Interviewer: The target is a bacterial flavodoxin domain-containing protein: MKSIIIYGSRYGSARRYAQELSKQTGIPDVSYQEAPLLSELETVVYIGALYAGGVLGLTKTLRRQSFEKHQRLIIVTVGLADPDIPQNRENIRNALQKQIHAQLYGRAAIFHLRGAIDYQALSLGHRTMMALLHRSLQKKPAEEWSEEDKALMETYGKQADFVDFASLRPIINEMQRESR

The starting design is a 76-residue minibinder: DDEDEERLDEFMDRFEGLDDDAELEAFLEEFRRWLLSRDEDDLDDLFDRLGKRLERNYDKVPDSPLRKLLKFIFII

Folding the sequences together gives this model.
Amino acid sequence: MKSIIIYGSRYGSARRYAQELSKQTGIPDVSYQEAPLLSELETVVYIGALYAGGVLGLTKTLRRQSFEKHQRLIIVTVGLADPDIPQNRENIRNALQKQIHAQLYGRAAIFHLRGAIDYQALSLGHRTMMALLHRSLQKKPAEEWSEEDKALMETYGKQADFVDFASLRPIINEMQRESR
Amino acid sequence: DDEDEERLDEFMDRFEGLDDDAELEAFLEEFRRWLLSRDEDDLDDLFDRLGKRLERNYDKVPDSPLRKLLKFIFII
């Protein structure tokens, strides 16, 4: 079977997961910007950071590809918020449903992982916008903060690394599952 | 890219003129779709411009629409 791991990574976490998954499976990993034509592949694993309102690079990767019925798509999101909290999962799912065609969303196997953030490594624009959001959130009573608000307040200005390679096990199991 | 910067300015002109929650939600979805169609390098330049504009206008934009915009961009 021919498989590929494609990653979309701004701050390194999605690339770290892709590299580790590649190491454990022997399947090659590539940046979405350098991905080959996908039509020859049976299984595509896309590991993308949550960025700019969606999954980084996923729209561009899927826009120029037609997925045949025999092909499998595994989507792995990497974000800062804890995906075991139901509201965070629902937020990620809603964004993904708006980003990709509904038929493809319904076919994909979808996994949500936690990433890392280093506030000092953010771009100037990101730091500015994060600072404005933080300043605005401080005006809200803390009891009114959503789980997303709490995650932002917990990690603001810090280096936080929630990457956990044990989280790859269910994804490896899905990649090894027979498509019948 | 001058075309991307002009497009961003048009989006932000619309954002600053909104006075209705339903229009804000529709705006955010259109803006999100446009942002996600850009390459990563183009996004960095656009966010730099956006950040500067929002910082300049921070006290002139109500907190709730501003938080919605920023949270919509950053799915955490």

Where do they meet?

Designer: The binder's helices 2, 3 and 4 and its tail cover the target's Tyr51 to Gly54 loop and the helix around Met129 and Leu132, with charged residues at the edges. Every structure and outcome here is computed, not measured.

Interviewer: Take a candidate with Y58F and I75R. Is predicted binding up, down or flat?

Designer: Far down. The binder's Tyr58, in helix 3, originally lies against target Leu132 and Arg135, and Ile75, in the tail, against target Gly53. The candidate has no reliable pose, so contacts cannot tell us which replacement is responsible.

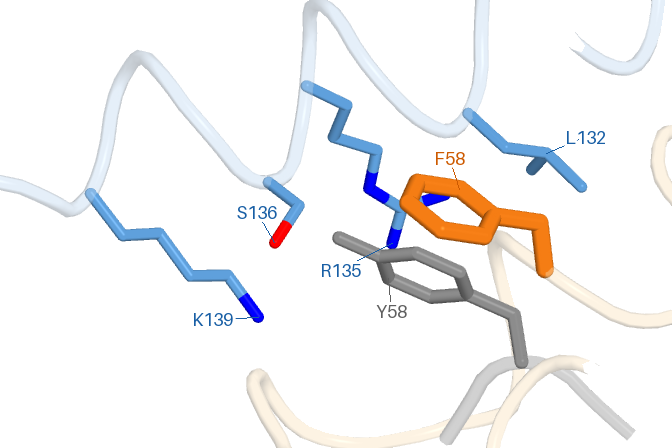
Y58F overlaid on the earlier pose, with the old side chain gray, the new one orange, and target Leu132, Arg135, Ser136 and Lys139 blue. The close-ups each come from a single predicted structure, whose polar contacts are dashed; a bond that most other predictions lack is treated as absent in the text.

Interviewer: Is modelled binding impaired by L36Y with Y58E?

Designer: No, it's preserved, and the starting design stays. In helix 2, Leu36 nestles against the target loop and Gln99. Tyrosine adds hydrogen bonds to the backbone of target Gly53 and Gly54, while Glu58 forms a salt bridge with target Arg135. But binder Arg32 loses its backbone bonds, perhaps cancelling those gains.

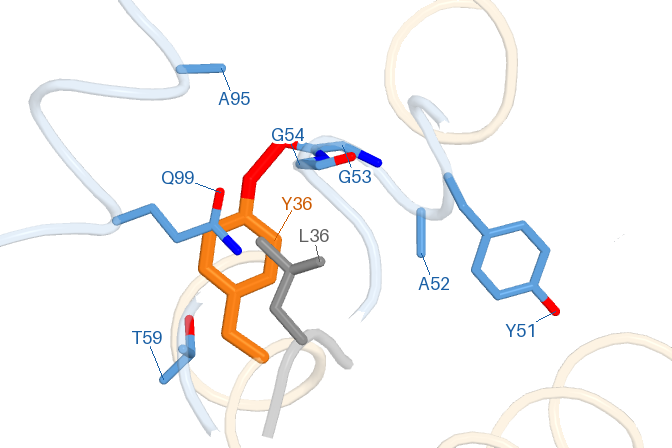
L36Y beside target Gly53, Gly54 and Gln99.

Interviewer: Tag the prediction for D44A with E55Q: better, worse or tie.

Designer: Worse. Both sit in helix 3. Alanine gives up Asp44's salt bridge to target Arg10 and its hydrogen bond to target Tyr51. Gln55 still touches target Thr128 but leaves Leu132. Either loss could matter.

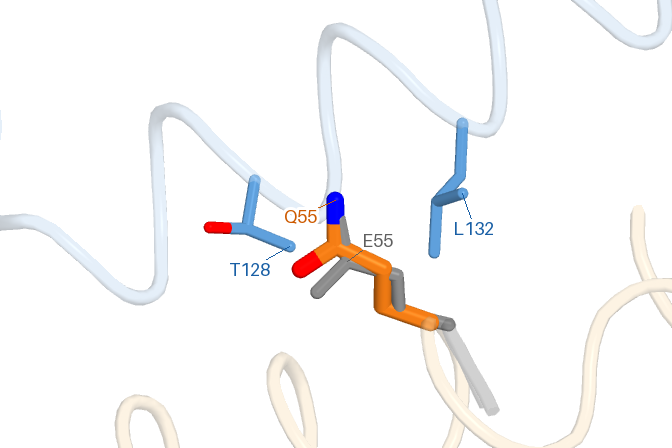
E55Q with target Thr128 and Leu132.

Interviewer: D39N with R67E: keep or toss, going by predicted binding?

Designer: Either, as it hardly moves, so the starting design stands. Asn39, in a loop, loses the salt bridge to target Lys60. In helix 4, Arg67 lies along target Leu133, Ser136 and Leu137. Glutamate drops those contacts and pairs with target Lys140, though it nears the like-charged Asp149. Binder Tyr58 gains a hydrogen bond to Ser136, which may help compensate.

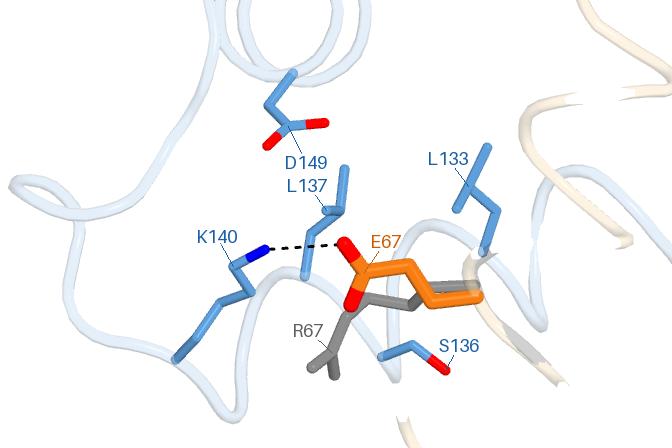
R67E near target Ser136, Lys140 and Asp149.

Interviewer: Where does computed binding go after L36I and Y58R?

Designer: It stays flat, and neither is adopted. Ile36 keeps target Gly53 and Gln99 but loses Ala52 and Gly54, while Arg58 finds no lasting partner. Apparently the original contacts at these positions can be thinned at little cost.

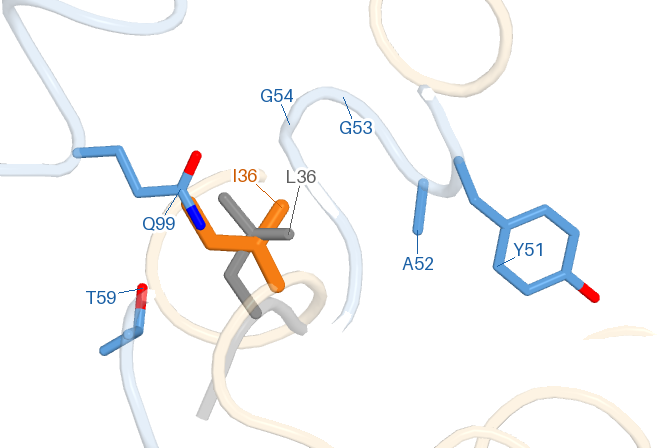
L36I beside target Ala52, Gly53, Gly54 and Gln99.

Interviewer: Do I75R and I76F hurt predicted binding?

Designer: Yes, severely. These tail isoleucines originally touch target Gly53 and target Leu80 and Ala81, respectively. Again no trustworthy pose emerges. Both candidates with that problem share I75R, suggesting that a long, charged side chain fits poorly beside the target loop.

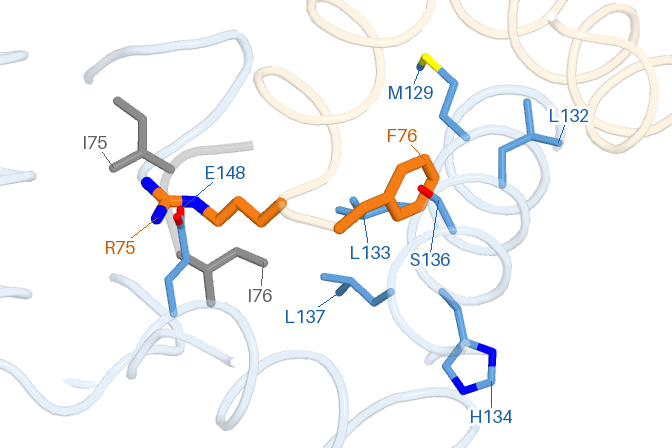
I76F and I75R overlaid on the earlier pose, with target Met129, Leu133 and Leu137.

Interviewer: How would you tag R32D with I75V in the model?

Designer: Much worse. Arg32, in helix 2, hydrogen-bonds to the backbone of target Gly53 and Ala95. Aspartate is shorter, cannot donate those bonds, and only grazes the loop. Val75 loses its contact with Gly53. Both sides of the grip on that glycine loosen together.

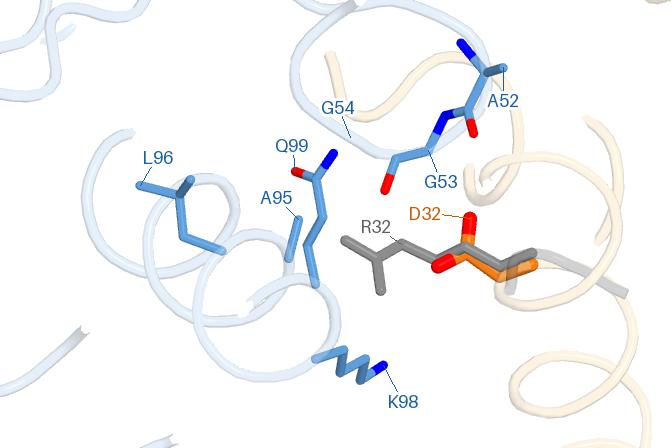
R32D near target Ala52, Gly53 and Ala95.

Interviewer: On predicted binding, do we keep L36H with Y58F?

Designer: Keep; it improves, and this becomes the best design so far. Histidine offers what leucine cannot, hydrogen bonds to the backbone of target Tyr51 and Ala52. Phe58 retains target Leu132 and Arg135 and extends to Ser136 and Lys139. Binder Phe72 also gains a backbone bond to target Gly53. The credit can't be divided, but Y58F now looks an unlikely cause of the first candidate's collapse.

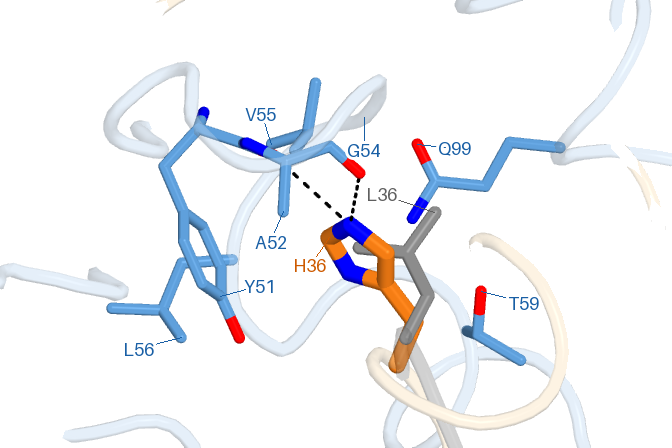
L36H beside target Tyr51, Ala52, Gly54 and Val55.

Interviewer: From that design, E55Y with F58W: up, down or flat?

Designer: Predicted binding is down. Tyr55 loses target Leu132, and Trp58 loses target Ser136 and Lys139. The salt bridge from binder Asp59 to target Arg135 also goes. Two larger rings may sit awkwardly together against this helix.

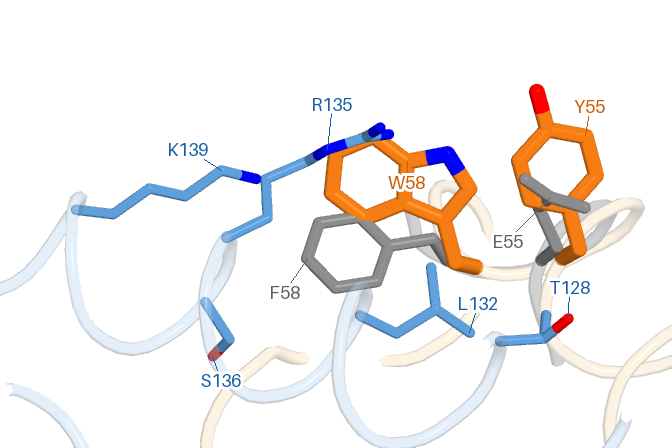
F58W and E55Y with target Thr128, Leu132, Ser136 and Lys139.

Interviewer: Is computed binding impaired by E55F with K71I?

Designer: Yes, badly. Phe55 also keeps only target Thr128. In helix 4, Ile71 still meets target Leu133 but cannot make lysine's salt bridge to target Asp149. Binder Phe58 and Asp59 lose contacts too. Every replacement of Glu55 so far forfeits Leu132, though each comes with a second change.

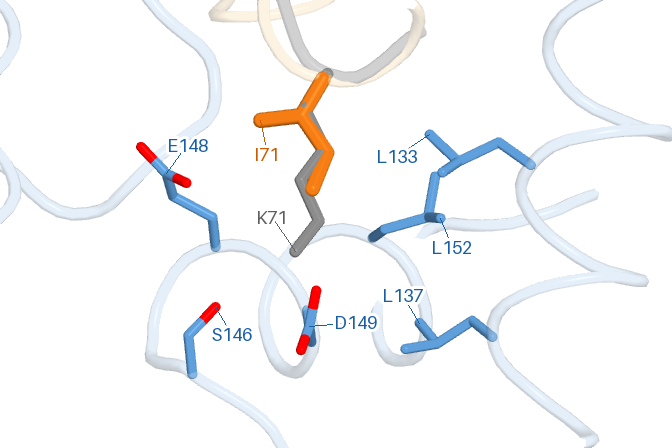
K71I near target Leu133 and Asp149.

Interviewer: Better, worse or tie for R32A with E40R?

Designer: Worse, in the prediction. Ala32 is too short to maintain arginine's contacts with target Gly53 and Lys98. In helix 3, Arg40 trades glutamate's side-chain hydrogen bond to target Tyr32 for bonds involving backbone, and puts positive charge against target Arg10, which is plausibly unfavorable.

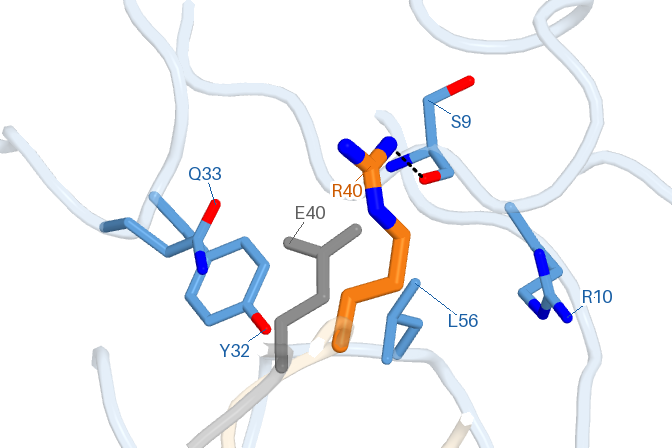
E40R among target Ser9, Arg10 and Tyr32.

Interviewer: R32H with H36S: keep or toss?

Designer: Toss; modelled binding worsens. His32 still reaches target Gly53 and Lys98, but little Ser36 loses the bonds to the backbone of target Tyr51 and Ala52. Binder Phe72 lets go of that loop as well. Polarity alone seems insufficient at 36 without the reach.

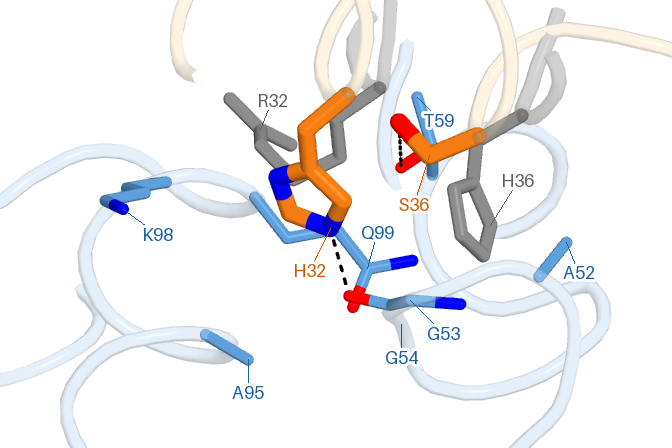
H36S and R32H near target Ala52, Gly53 and Lys98.

Interviewer: Which way does predicted binding move with S37E and F74L?

Designer: Up, making this the best design so far. Ser37, in helix 2, only brushes target Lys60 and Arg63, whereas the longer, negative glutamate forms a salt bridge with Arg63. Leu74, in helix 4, keeps phenylalanine's contacts with target His126, Met129 and Met130. The new charge pair is an attractive explanation, but leucine could also fit better.

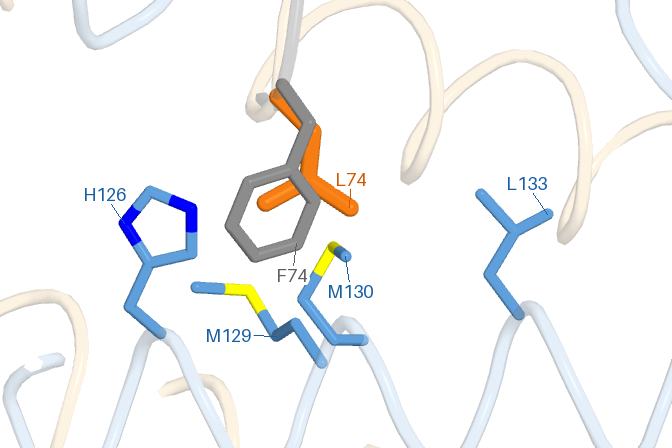
F74L against target His126, Met129 and Met130.

Interviewer: With those carried forward, do L43N and D45V impair modelled binding?

Designer: No, it's preserved, though neither is adopted. In helix 3, Asn43 largely gives up leucine's contact with target Tyr51, and position 45 has no steady partner before or after. Contacts shift elsewhere, so the lost packing may be minor or offset.

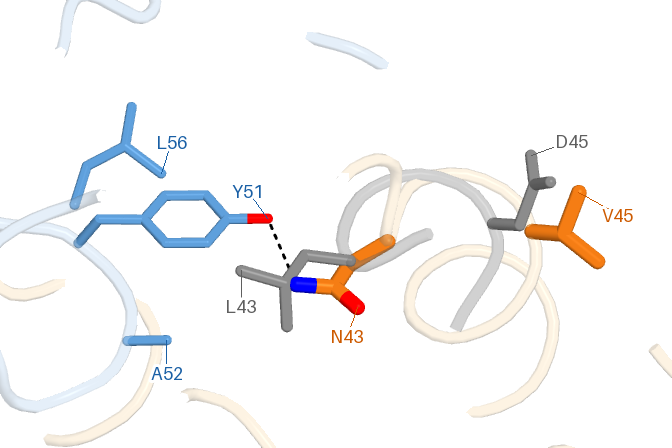
L43N and D45V with target Tyr51, Ala52 and Leu56.

Interviewer: Tag the prediction for E40R with L70F.

Designer: Far worse. Arg40 again sits against target Arg10 and loses the side-chain bond to target Tyr32, and binder Glu29 parts from target Lys98. In helix 4, Phe70 touches the same target residues as leucine: Met129, Leu132 and Leu133. The ring may be too bulky, but the contacts don't show that.

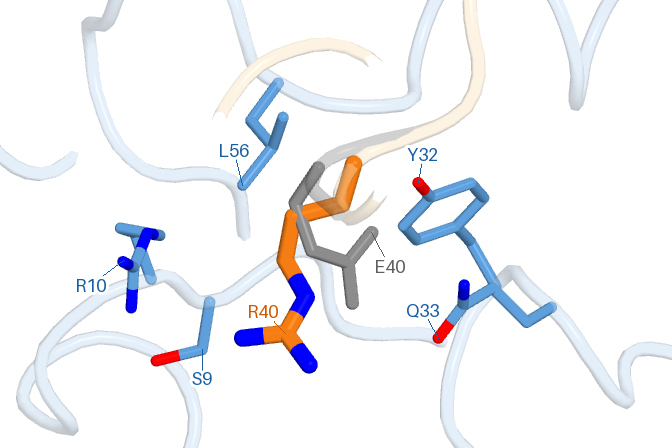
E40R beside target Arg10, Tyr32 and Leu56.

Interviewer: Are D59E and I76M worth keeping?

Designer: Either way, predicted binding is about the same, so the best design so far stays. Glu59, in helix 3, adds a salt bridge to target Arg135 alongside Lys139. Met76 settles against target Leu50, Gly53, Ile92 and Ala95, where isoleucine is scarcely engaged. Yet binder Glu29, His36 and Asp44 each lose a contact, possibly offsetting the gains.

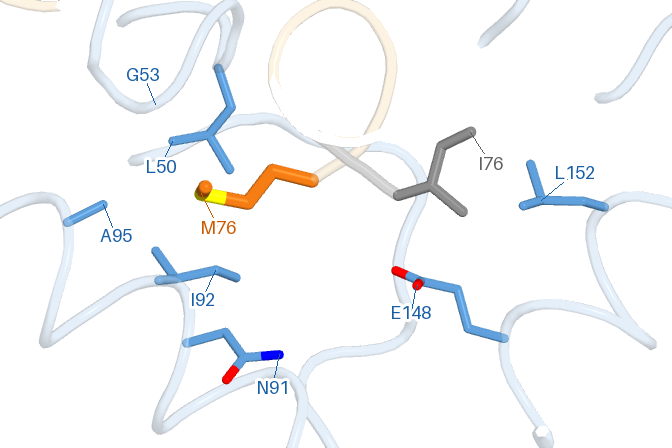
I76M among target Leu50, Gly53, Ile92 and Ala95.

Interviewer: Computed binding after E29R and R67A: up, down or flat?

Designer: Sharply down. Reversing the charge at 29, in helix 2, removes the salt bridge to target Lys98. Ala67 sheds arginine's hydrogen bonds to target Ser136 and most of its packing. The earlier R67E candidate holds level, so arginine itself may be dispensable, but alanine supplies no substitute interaction.

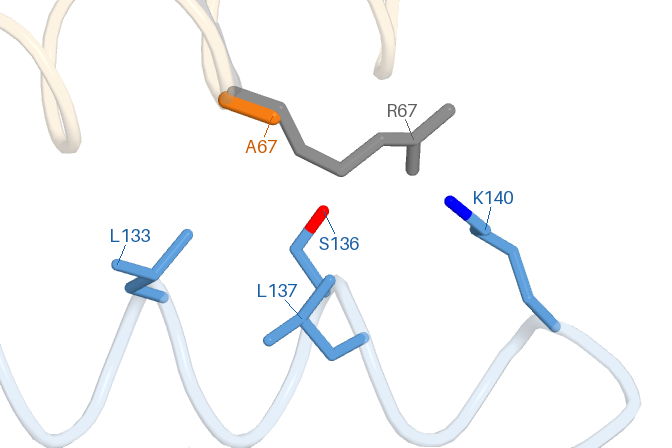
R67A with target Leu133, Ser136, Leu137 and Lys140.

Interviewer: Does predicted binding suffer with L70F and I73V?

Designer: Yes, greatly. Phe70 again keeps leucine's neighbors. Val73, also in helix 4, still touches target Met129 but loses the backbone bond to target Ala52, and binder His36 loses its packing there. Both L70F candidates fall steeply, which suggests crowding against the target helix, although neither isolates it.

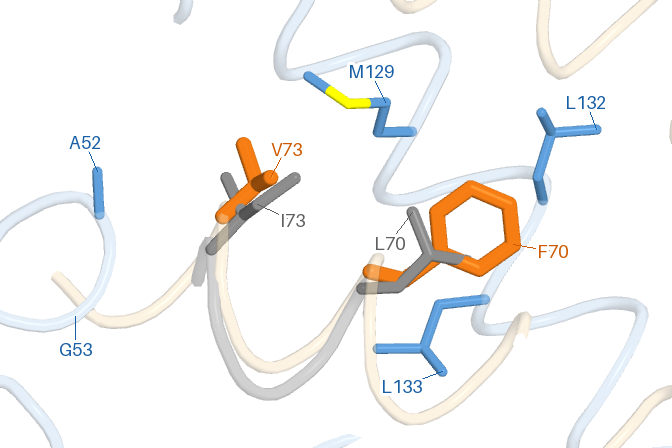
L70F and I73V near target Ala52, Met129, Leu132 and Leu133.

Interviewer: Which design comes out best overall?

Designer: The one carrying L36H, S37E, Y58F and F74L. It is predicted to bind far better than the start, with a confidently modelled interface.

Its sequence is: DDEDEERLDEFMDRFEGLDDDAELEAFLEEFRRWLHERDEDDLDDLFDRLGKRLERNFDKVPDSPLRKLLKFILII

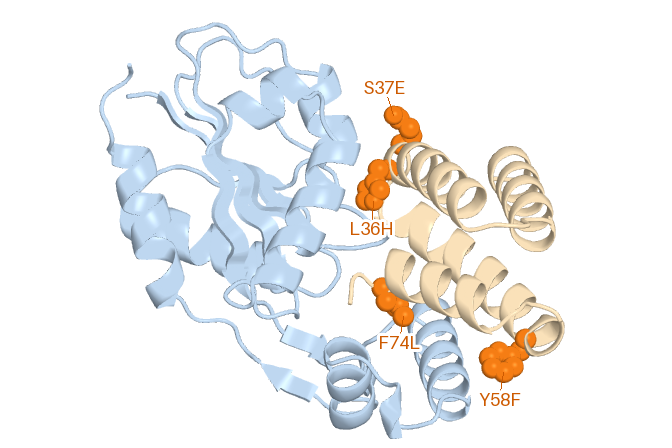
The final complex, with the target pale blue, the binder pale orange and the changed side chains as orange spheres.

Interviewer: So what does this target want from a binder?

Designer: The predictions favor hydrogen bonds to the backbone of its Tyr51 to Gly54 loop, supplied by binder Arg32, His36 and the backbone of residues 72 and 73, with Ile75 packed alongside. Against the target helix, they favor moderately sized hydrophobic side chains: Phe58, Leu70 and Leu74, with Phe47 bridging helix and loop and Glu55 resting on target Leu132.

Around the edge, they favor complementary charge. Binder Glu29 meets target Lys98, Glu37 meets Arg63, Glu40 and Asp44 flank Arg10, and Lys71 meets Glu148 and Asp149. Binder Arg67 bonds to target Ser136.

They disfavor arginine at 29, 40 or 75, short side chains at 32, 36 or 67, and added bulk at 55 or 70. Since every replacement comes in a pair, those warnings are inferences, strongest where the same change recurs with different partners.